# Designing a minibinder for a Burkholderia Lrp/AsnC family regulator

How can a small helical protein hold a surface that mixes greasy side chains, charged groups and exposed strand backbone? It has to cover the nonpolar parts without leaving polar groups stranded. The target here is an Lrp/AsnC family transcriptional regulator from Burkholderia, and the binder has 86 residues. All structures and effects come from computational prediction, not measurement.

Target sequence: MKKASPRVEIDATDMKILQIVQDKGRLSNAELAEQVSLSPSPCWKRLRRLESSGVIRGYRAELDRHVLGFNVVAFVSISLDSHTQKVCRAFEAGVMAMSEVVACHNTTGAHDYLLQILVEDFERYSEFVLDRLRTLPGVKEMLSTVSMRELKSSSKLALR

Starting binder: QGFTAKEFANLAKEIFPDVSEEERMQLLAQAFGIWYNRRLKSGGSSTLMTEDEIISVLKDLFERVGMEKDEQKEKLDKAREFLARQ

Predicted starting complex, target first:
């Protein structure tokens, strides 16, 4: 959609707004204004600009996966048998359709792709990795690494 | 004969009865990690584990966690008995 866009101007007050909203998703406009030492109208105007410019891409709840029964985190390294655009596009399209895949990277190193997988249990993971994932177009080799313990999982930016 | 991931998880409760649920889950993750890569390398597509595979995976797991040989033998014997009852 957007080309390599020019840098959006973000001043110190904008940065403070971003720090707060990244940490506190259900903050009222009045509460936010107070924390950044603005009256509500200028604060609201800055927030709307950050939203409309695409700096704030959206809002969502942060869910506890264990409470919801998503107990298996795994990573799969994949090598394709061909690096043509057609094969890569077919593989990537297949991955994009799989809700079990929560991240996918085209990587440097010994393999072509690194996938992060989140499922309920090992029954679901066994079916996914040994059957469904392996049958994607072009898959030559797969290496599975199961997470033993998730020590850190924040996606927050370290804003300064 | 083939065993499901759930049956293997039940075996883990049998051979590791005194560890916490969290510790047992970590041991299961290691064991499944070993098995998935063996199965992916061999090209097999079955989601079922054979008795021979389970015993082999457990041996590898016990070595990785530094288990003493006498304890390994005891737990492998327990595993064989459990699997025979299934």
């Amino acid at each position: 959609m957007k080309k390599a866009s020019p840098r959006v101007e973000i001043d110190a007050t904008d940065m403070k707004i971003l720090q707060i909203v990244q940490d506190k998703g259900r903050l009222s406009n009045a509460e936010l204004a107070e924390q950044v030492s603005l009256s509500p109208s200028p604060c609201w105007k800055r927030l709307r600009r950050l939203e409309s410019s695409g700096v704030i891409r959206g809002y969502r709840a942060e869910l506890d996966r264990h409470v919801l029964g998503f107990n298996v985190v795994a990573f799969v390294s994949i090598s394709l048998d061909s690096h043509t655009q057609k094969v890569c596009r077919a593989f990537e399209a297949g991955v994009m359709a799989m809700s079990e895949v929560v991240a996918c990277h085209n990587t440097t190193g010994a393999h072509d792709y690194l996938l992060q997988i989140l499922v309920e249990d090992f029954e679901r993971y066994s079916e996914f990795v040994l059957d469904r994932l392996r049958t994607l177009p072009g898959v030559k080799e797969m290496l599975s690494t199961v997470s033993m313990r998730e020590l850190k999982s924040s996606s927050k930016l370290a804003l300064r | 004969q083939g065993f499901t991931a759930k049956e293997f998880a039940n075996l883990a409760k049998e051979i590791f009865p005194d560890v916490s649920e969290e510790e047992r889950m970590q041991l299961l993750a290691q064991a499944f990690g070993i098995w998935y890569n063996r199965r992916l390398k061999s090209g097999g597509s079955s989601t079922l584990m054979t008795e021979d595979e389970i015993i082999s995976v457990l041996k590898d797991l016990f070595e990785r966690v530094g288990m003493e040989k006498d304890e390994q033998k005891e737990k492998l014997d327990k595993a064989r008995e459990f699997l025979a009852r299934q």

The binder's second helix lies across target helix residues Phe122 to Leu130 and reaches the neighbouring strands and Met148. Each variant is compared with the reference, the best design so far.

## 1. Ser45Phe

Problem: Is binding gained or reduced with Ser45Phe?

Solution: Neither; predicted binding is essentially unchanged, and the reference stays. The binder's loop serine only grazes target Leu130 and Arg134, while phenylalanine rests against Arg134 and Thr135. Covering this polar edge apparently earns little.

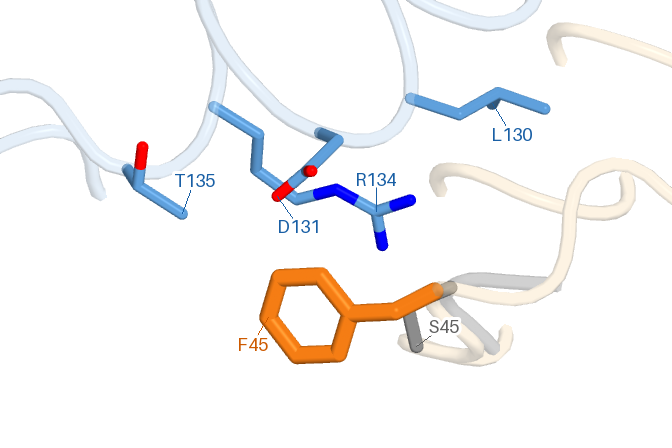
Ser45Phe near target Leu130, Asp131, Arg134 and Thr135, with the old side chain gray, the new one orange and the target's residues blue. In every panel, a dashed line is a polar contact in that particular model; only those that persist from model to model count as bonds in the text.

## 2. Met25Tyr + Gln26Glu

Problem: Does Met25Tyr + Gln26Glu make the binder bind the target better?

Solution: Yes, predicted binding goes up, and this variant becomes the reference. Both positions lie in the binder's second helix. Met25 touches target Asn71 and Phe122; tyrosine keeps the Phe122 contact and hydrogen-bonds to Asn71's backbone. Gln26 hardly reaches the target, whereas glutamate lies against Met148 and forms a salt bridge with Arg149. Either mutation could explain the gain.

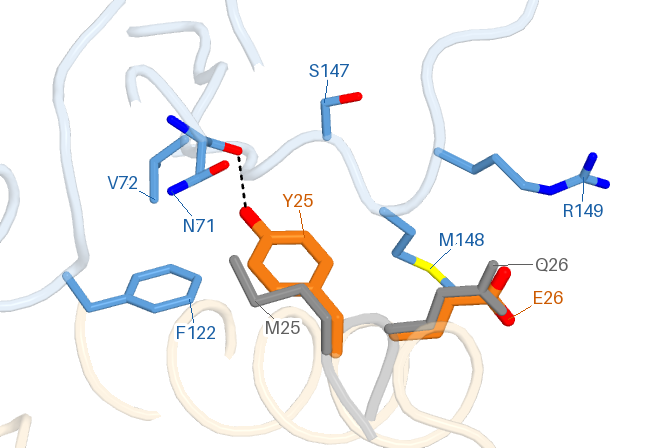
Met25Tyr and Gln26Glu with target Asn71, Phe122, Met148 and Arg149.

## 3. Tyr25Gln + Thr47Pro

Problem: Explain what Tyr25Gln + Thr47Pro does to binding.

Solution: It greatly impairs predicted binding. Glutamine holds neither of tyrosine's partners, target Asn71 and Phe122. In the binder's loop, Thr47 sits against target Ser126 and Glu127, but proline merely brushes Ser126 and Leu130. Both losses may contribute.

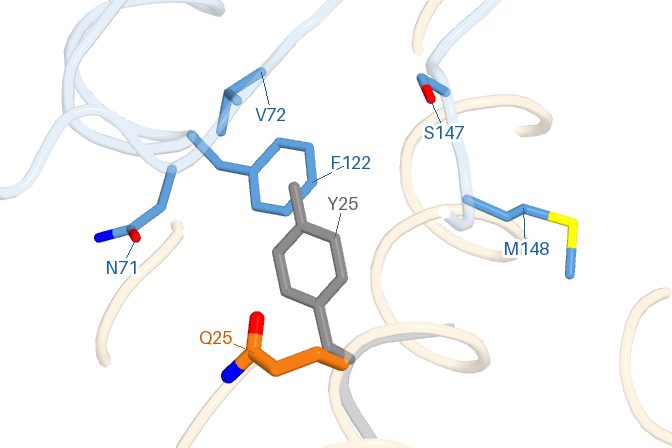
Tyr25Gln beside target Asn71, Val72 and Phe122.

## 4. Phe32Leu + Asn37Ser

Problem: Does Phe32Leu + Asn37Ser do anything to binding at all?

Solution: Yes, it is predicted to weaken it. In the second helix, leucine retains Phe32's contact with target Phe122. Asn37 hydrogen-bonds to the strand backbone at target Ser144, but the shorter serine only skims Leu143. Binder Leu40 newly meets Ser144, evidently without making up the loss.

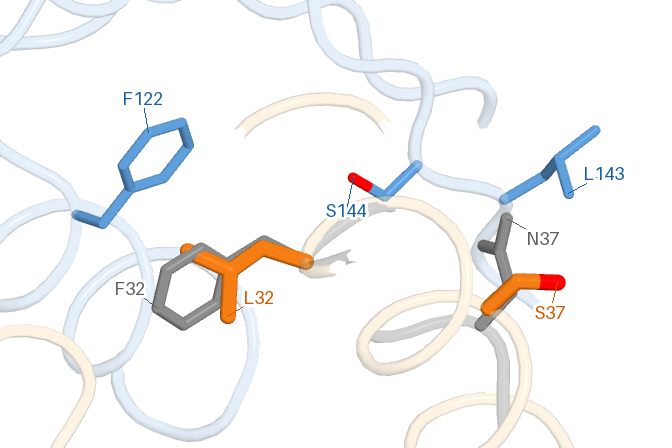
Phe32Leu and Asn37Ser with target Phe122, Leu143 and Ser144.

## 5. Tyr25Met + Trp35Phe

Problem: Does Tyr25Met + Trp35Phe bring about stronger binding than the reference?

Solution: No, modelled binding weakens. Methionine touches target Asn71 and Phe122 but lacks the hydroxyl for the backbone hydrogen bond. Farther along the helix, phenylalanine meets target Leu130 as Trp35 does. The missing bond is a plausible cause, although the smaller ring may also matter.

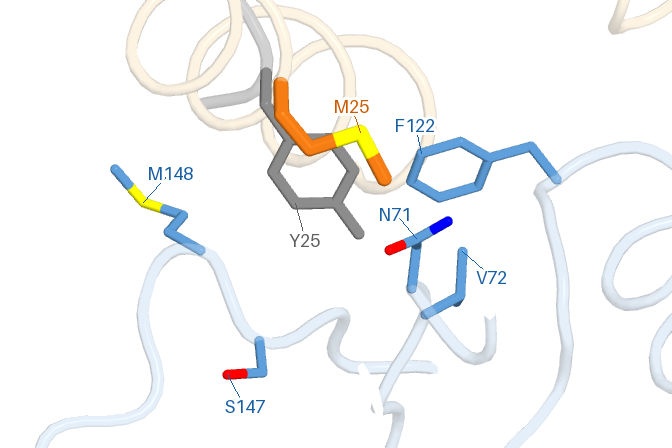
Tyr25Met beside target Asn71, Val72 and Phe122.

## 6. Phe32Leu

Problem: Does Phe32Leu alone improve binding to the target?

Solution: No, it is predicted to be roughly neutral and is not kept. Leucine preserves the nonpolar contact with target Phe122, and binder Thr4 gains a hydrogen bond to Glu123. This points to Asn37Ser as the likely liability in variant 4.

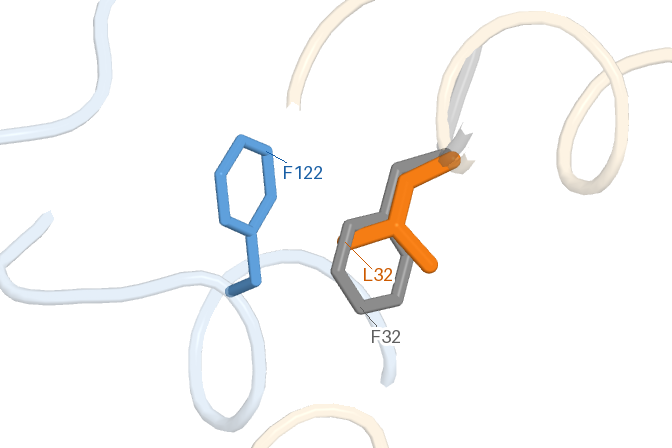
Phe32Leu against target Phe122.

## 7. Ala5Met + Gly44Asp

Problem: Is binding gained or reduced with Ala5Met + Gly44Asp?

Solution: Reduced, by prediction. Ala5, in the first helix, touches target Phe122 and Glu123 and bonds to Glu123 through its backbone; methionine keeps only contact with Glu123. Replacing loop Gly44 removes its backbone hydrogen bond to target Arg134. Binder Lys6 also loses its bond to Glu123, and Tyr36 leaves Val129 and Leu130. Despite new contacts from binder Ala29 and Leu40, the larger residues seem to unsettle the fit.

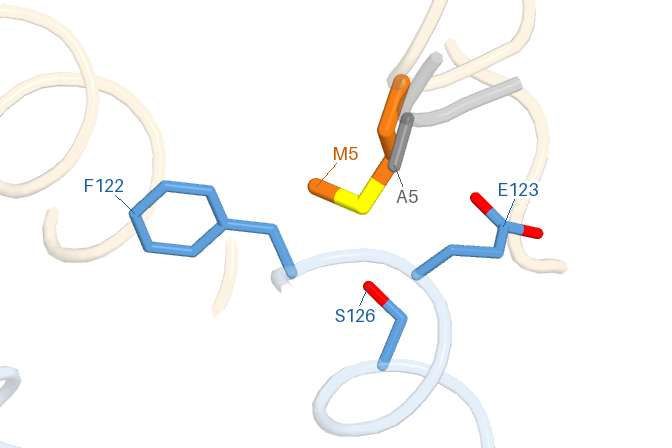
Ala5Met near target Phe122, Glu123 and Ser126.

## 8. Thr4Lys + Tyr25Val

Problem: Does Thr4Lys + Tyr25Val make the binder hold the target better?

Solution: No, it is predicted to bind far worse. Just before the first helix, lysine makes firmer contact with target Glu123 than threonine does. Valine, however, loses Tyr25's hold on Asn71 and Phe122. It is probably too short, though its effect is not isolated.

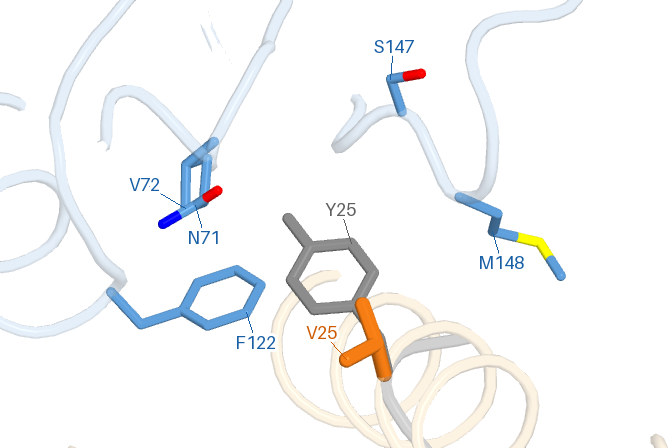
Tyr25Val beside target Asn71, Val72 and Phe122.

## 9. Ala29Ile

Problem: Explain what Ala29Ile does to binding.

Solution: It severely impairs predicted binding. Ala29, in the second helix, fits against target Met148. With isoleucine, no reliable bound arrangement emerges, so its contacts are unknown. A bulky branched side chain may not fit where a methyl group does.

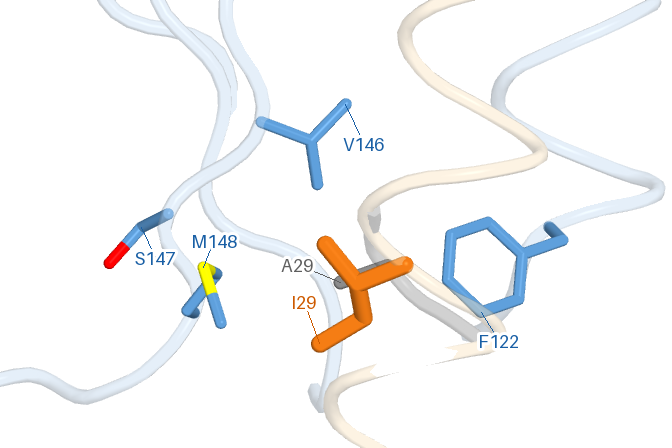
Ala29Ile among target Phe122, Val146, Ser147 and Met148.

## 10. Tyr36Met

Problem: Does Tyr36Met have any effect on binding?

Solution: Yes, it strengthens predicted binding, and this variant becomes the reference. Tyr36, in the second helix, hydrogen-bonds to target Ser126 and the Phe122 backbone amid a largely nonpolar patch. Methionine gives up those bonds and the Val146 contact, keeps Tyr125, Ser126, Val129 and Leu130, and adds Ser144.

Binder Phe32 now reaches Tyr125 and Ser126, and Leu40 reaches Val129, while Lys6 loses its bond to Glu123 and Trp35 leaves Leu130. The slimmer, flexible side chain may let the helix settle more snugly.

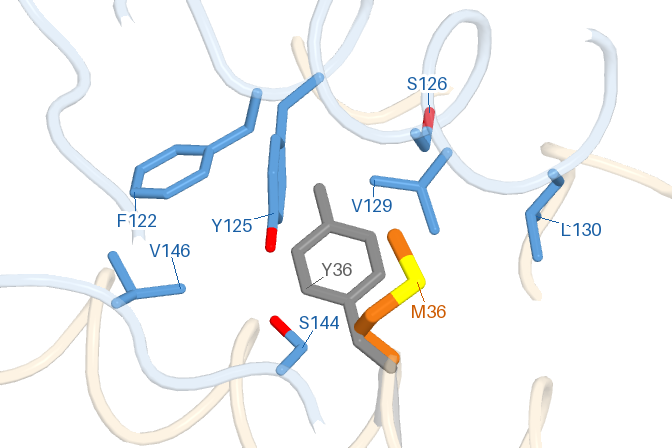
Tyr36Met among target Phe122, Tyr125, Ser126, Val129, Leu130, Ser144 and Val146.

## 11. Phe32Thr

Problem: Does Phe32Thr bring about stronger binding than the reference?

Solution: No, binding is expected to weaken. Phe32 spans target Phe122, Tyr125 and Ser126, but threonine reaches only Phe122. Binder Ala29 picks up Phe122 and Trp35 regains Leu130, yet the lost nonpolar bulk seems to matter more.

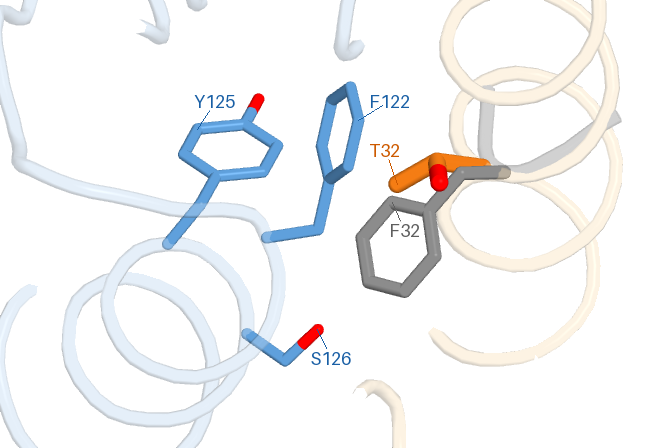
Phe32Thr facing target Phe122, Tyr125 and Ser126.

## 12. Glu26Val + Gly43Gln

Problem: Does Glu26Val + Gly43Gln improve binding to the target?

Solution: No, the prediction is roughly neutral, so the reference stays. Valine keeps the contact with target Met148 but drops the Arg149 salt bridge. Loop position 43 scarcely meets target Arg134 with either residue. The salt bridge looks dispensable, unless glutamine compensates.

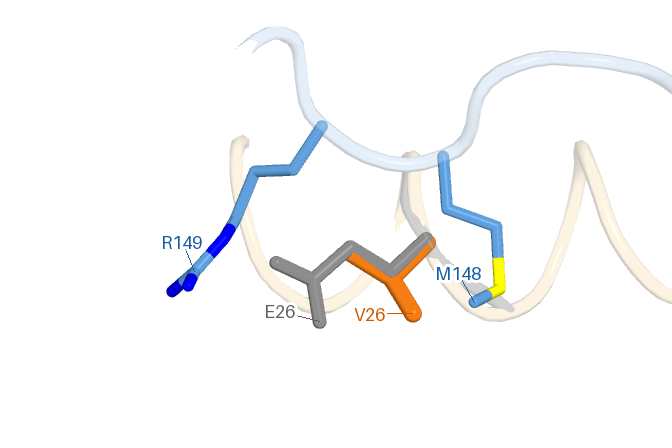
Glu26Val beside target Met148 and Arg149.

## 13. Phe32Asn

Problem: Is binding gained or reduced with Phe32Asn?

Solution: Predicted binding is reduced. Asparagine keeps target Phe122 but loses Tyr125 and Ser126, and binder Leu28 slips off Phe122. Binder Ala29 and Trp35 gain Val146 and Leu130, respectively. Like threonine, asparagine is probably too small and polar for this aromatic patch.

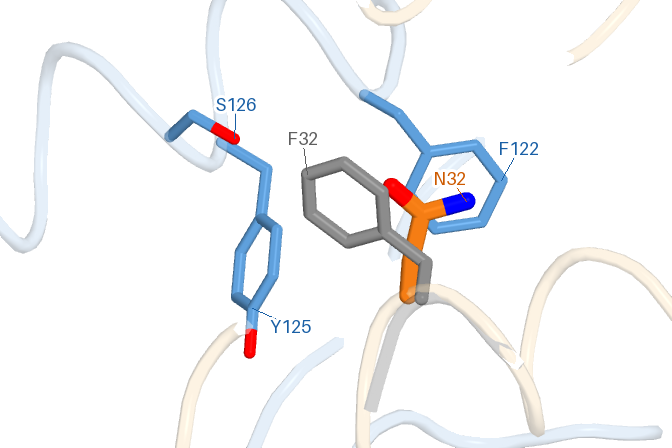
Phe32Asn facing target Phe122, Tyr125 and Ser126.

## 14. Ala5Lys + Tyr25Asn

Problem: Does Ala5Lys + Tyr25Asn make the binder bind better?

Solution: No, modelled binding is much worse. Lysine forms a salt bridge with target Glu123 but loses alanine's Phe122 contact. Asparagine at 25 finds no lasting partner in place of Asn71 and Phe122. Binder Leu28 and Phe32 also lose contacts, though Trp35 and Ser46 gain some. Weaker coverage of the target's aromatic patch may be responsible, but neither mutation is isolated.

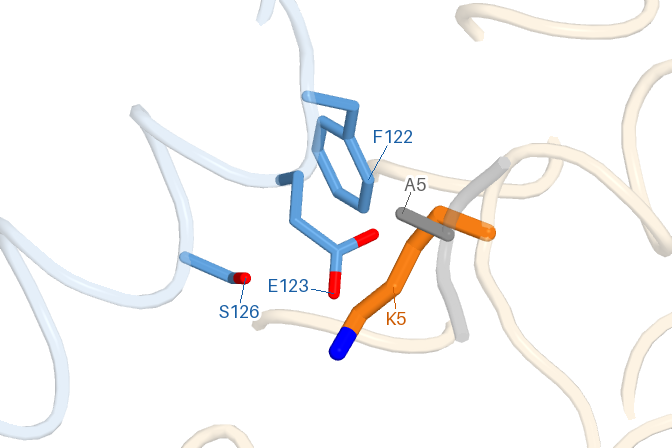
Ala5Lys near target Phe122, Glu123 and Ser126.

## 15. Phe32Asp + Gly44Tyr

Problem: Explain what Phe32Asp + Gly44Tyr does to binding.

Solution: It sharply impairs predicted binding. Aspartate loses target Tyr125 and Ser126 and sets a charge against Phe122, while Tyr44 preserves the backbone bond to Arg134. Binder Met36 and Asn37 draw away from Ser144, as Asn37 meets Leu143 and Ala29 meets Val146. Burying a carboxylate is a likely cost, although Tyr44 may share the blame.

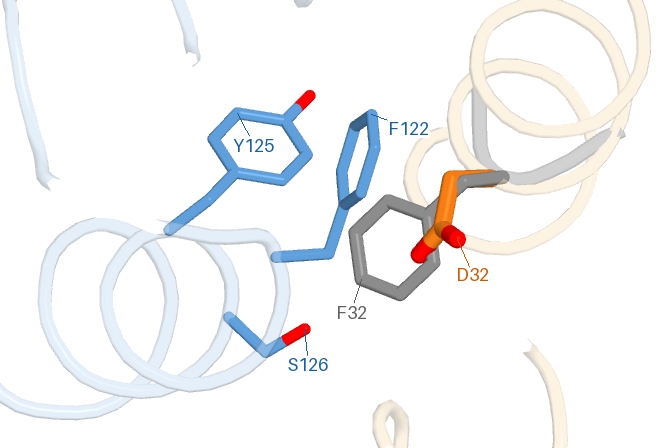
Phe32Asp facing target Phe122, Tyr125 and Ser126.

## 16. Glu26Met

Problem: Does Glu26Met do anything to binding at all?

Solution: Not really; it is predicted to be neutral and is not kept. Methionine maintains contact with target Met148 without the Arg149 salt bridge. That bridge therefore seems to add little, which suggests that Tyr25 supplies much of the gain in variant 2.

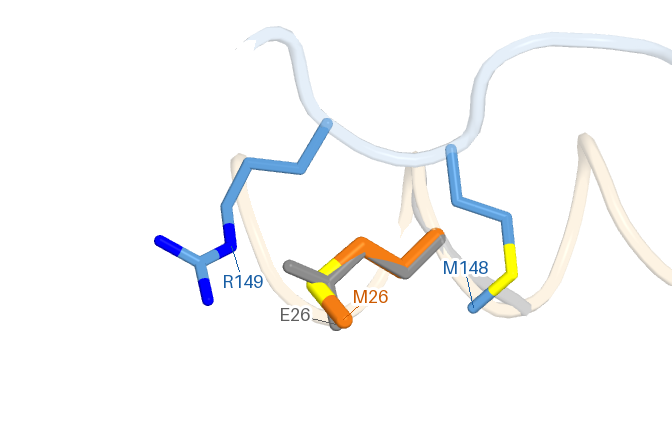
Glu26Met beside target Met148 and Arg149.

## What this target wants

The best design is variant 10, carrying Met25Tyr + Gln26Glu + Tyr36Met. It is predicted to bind far better than the starting binder, with a confidently modelled interface.

Final binder: QGFTAKEFANLAKEIFPDVSEEERYELLAQAFGIWMNRRLKSGGSSTLMTEDEIISVLKDLFERVGMEKDEQKEKLDKAREFLARQ

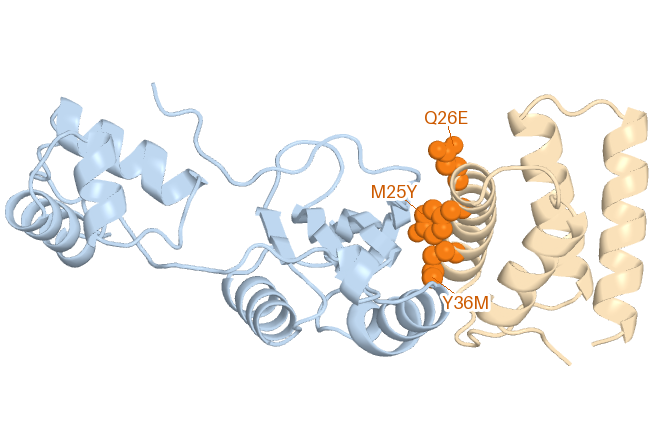
The final complex, with the target pale blue, the binder pale orange and side chains that differ from the start as orange spheres.

The binder's second helix carries the interface. The predictions favor tyrosine at 25, reaching target Phe122 and the Asn71 backbone; every variant replacing it fares worse, though each includes another mutation. They favor small alanine at 29, a large nonpolar residue at 32, and methionine over tyrosine at 36, beside target Tyr125, Val129 and Leu130. Asparagine at 37 appears valuable for bonding to the Ser144 backbone.

Binder position 26 accepts glutamate, methionine or valine against target Met148, and loop positions 43 and 45 tolerate the changes tried. The predictions argue against bulk at 29, small polar or charged residues at 32 and shorter side chains at 25 or 37. More tentatively, they discourage replacing Ala5, Gly44 or Thr47. Close nonpolar fit and hydrogen bonds to strand backbone appear to count for more here than added salt bridges.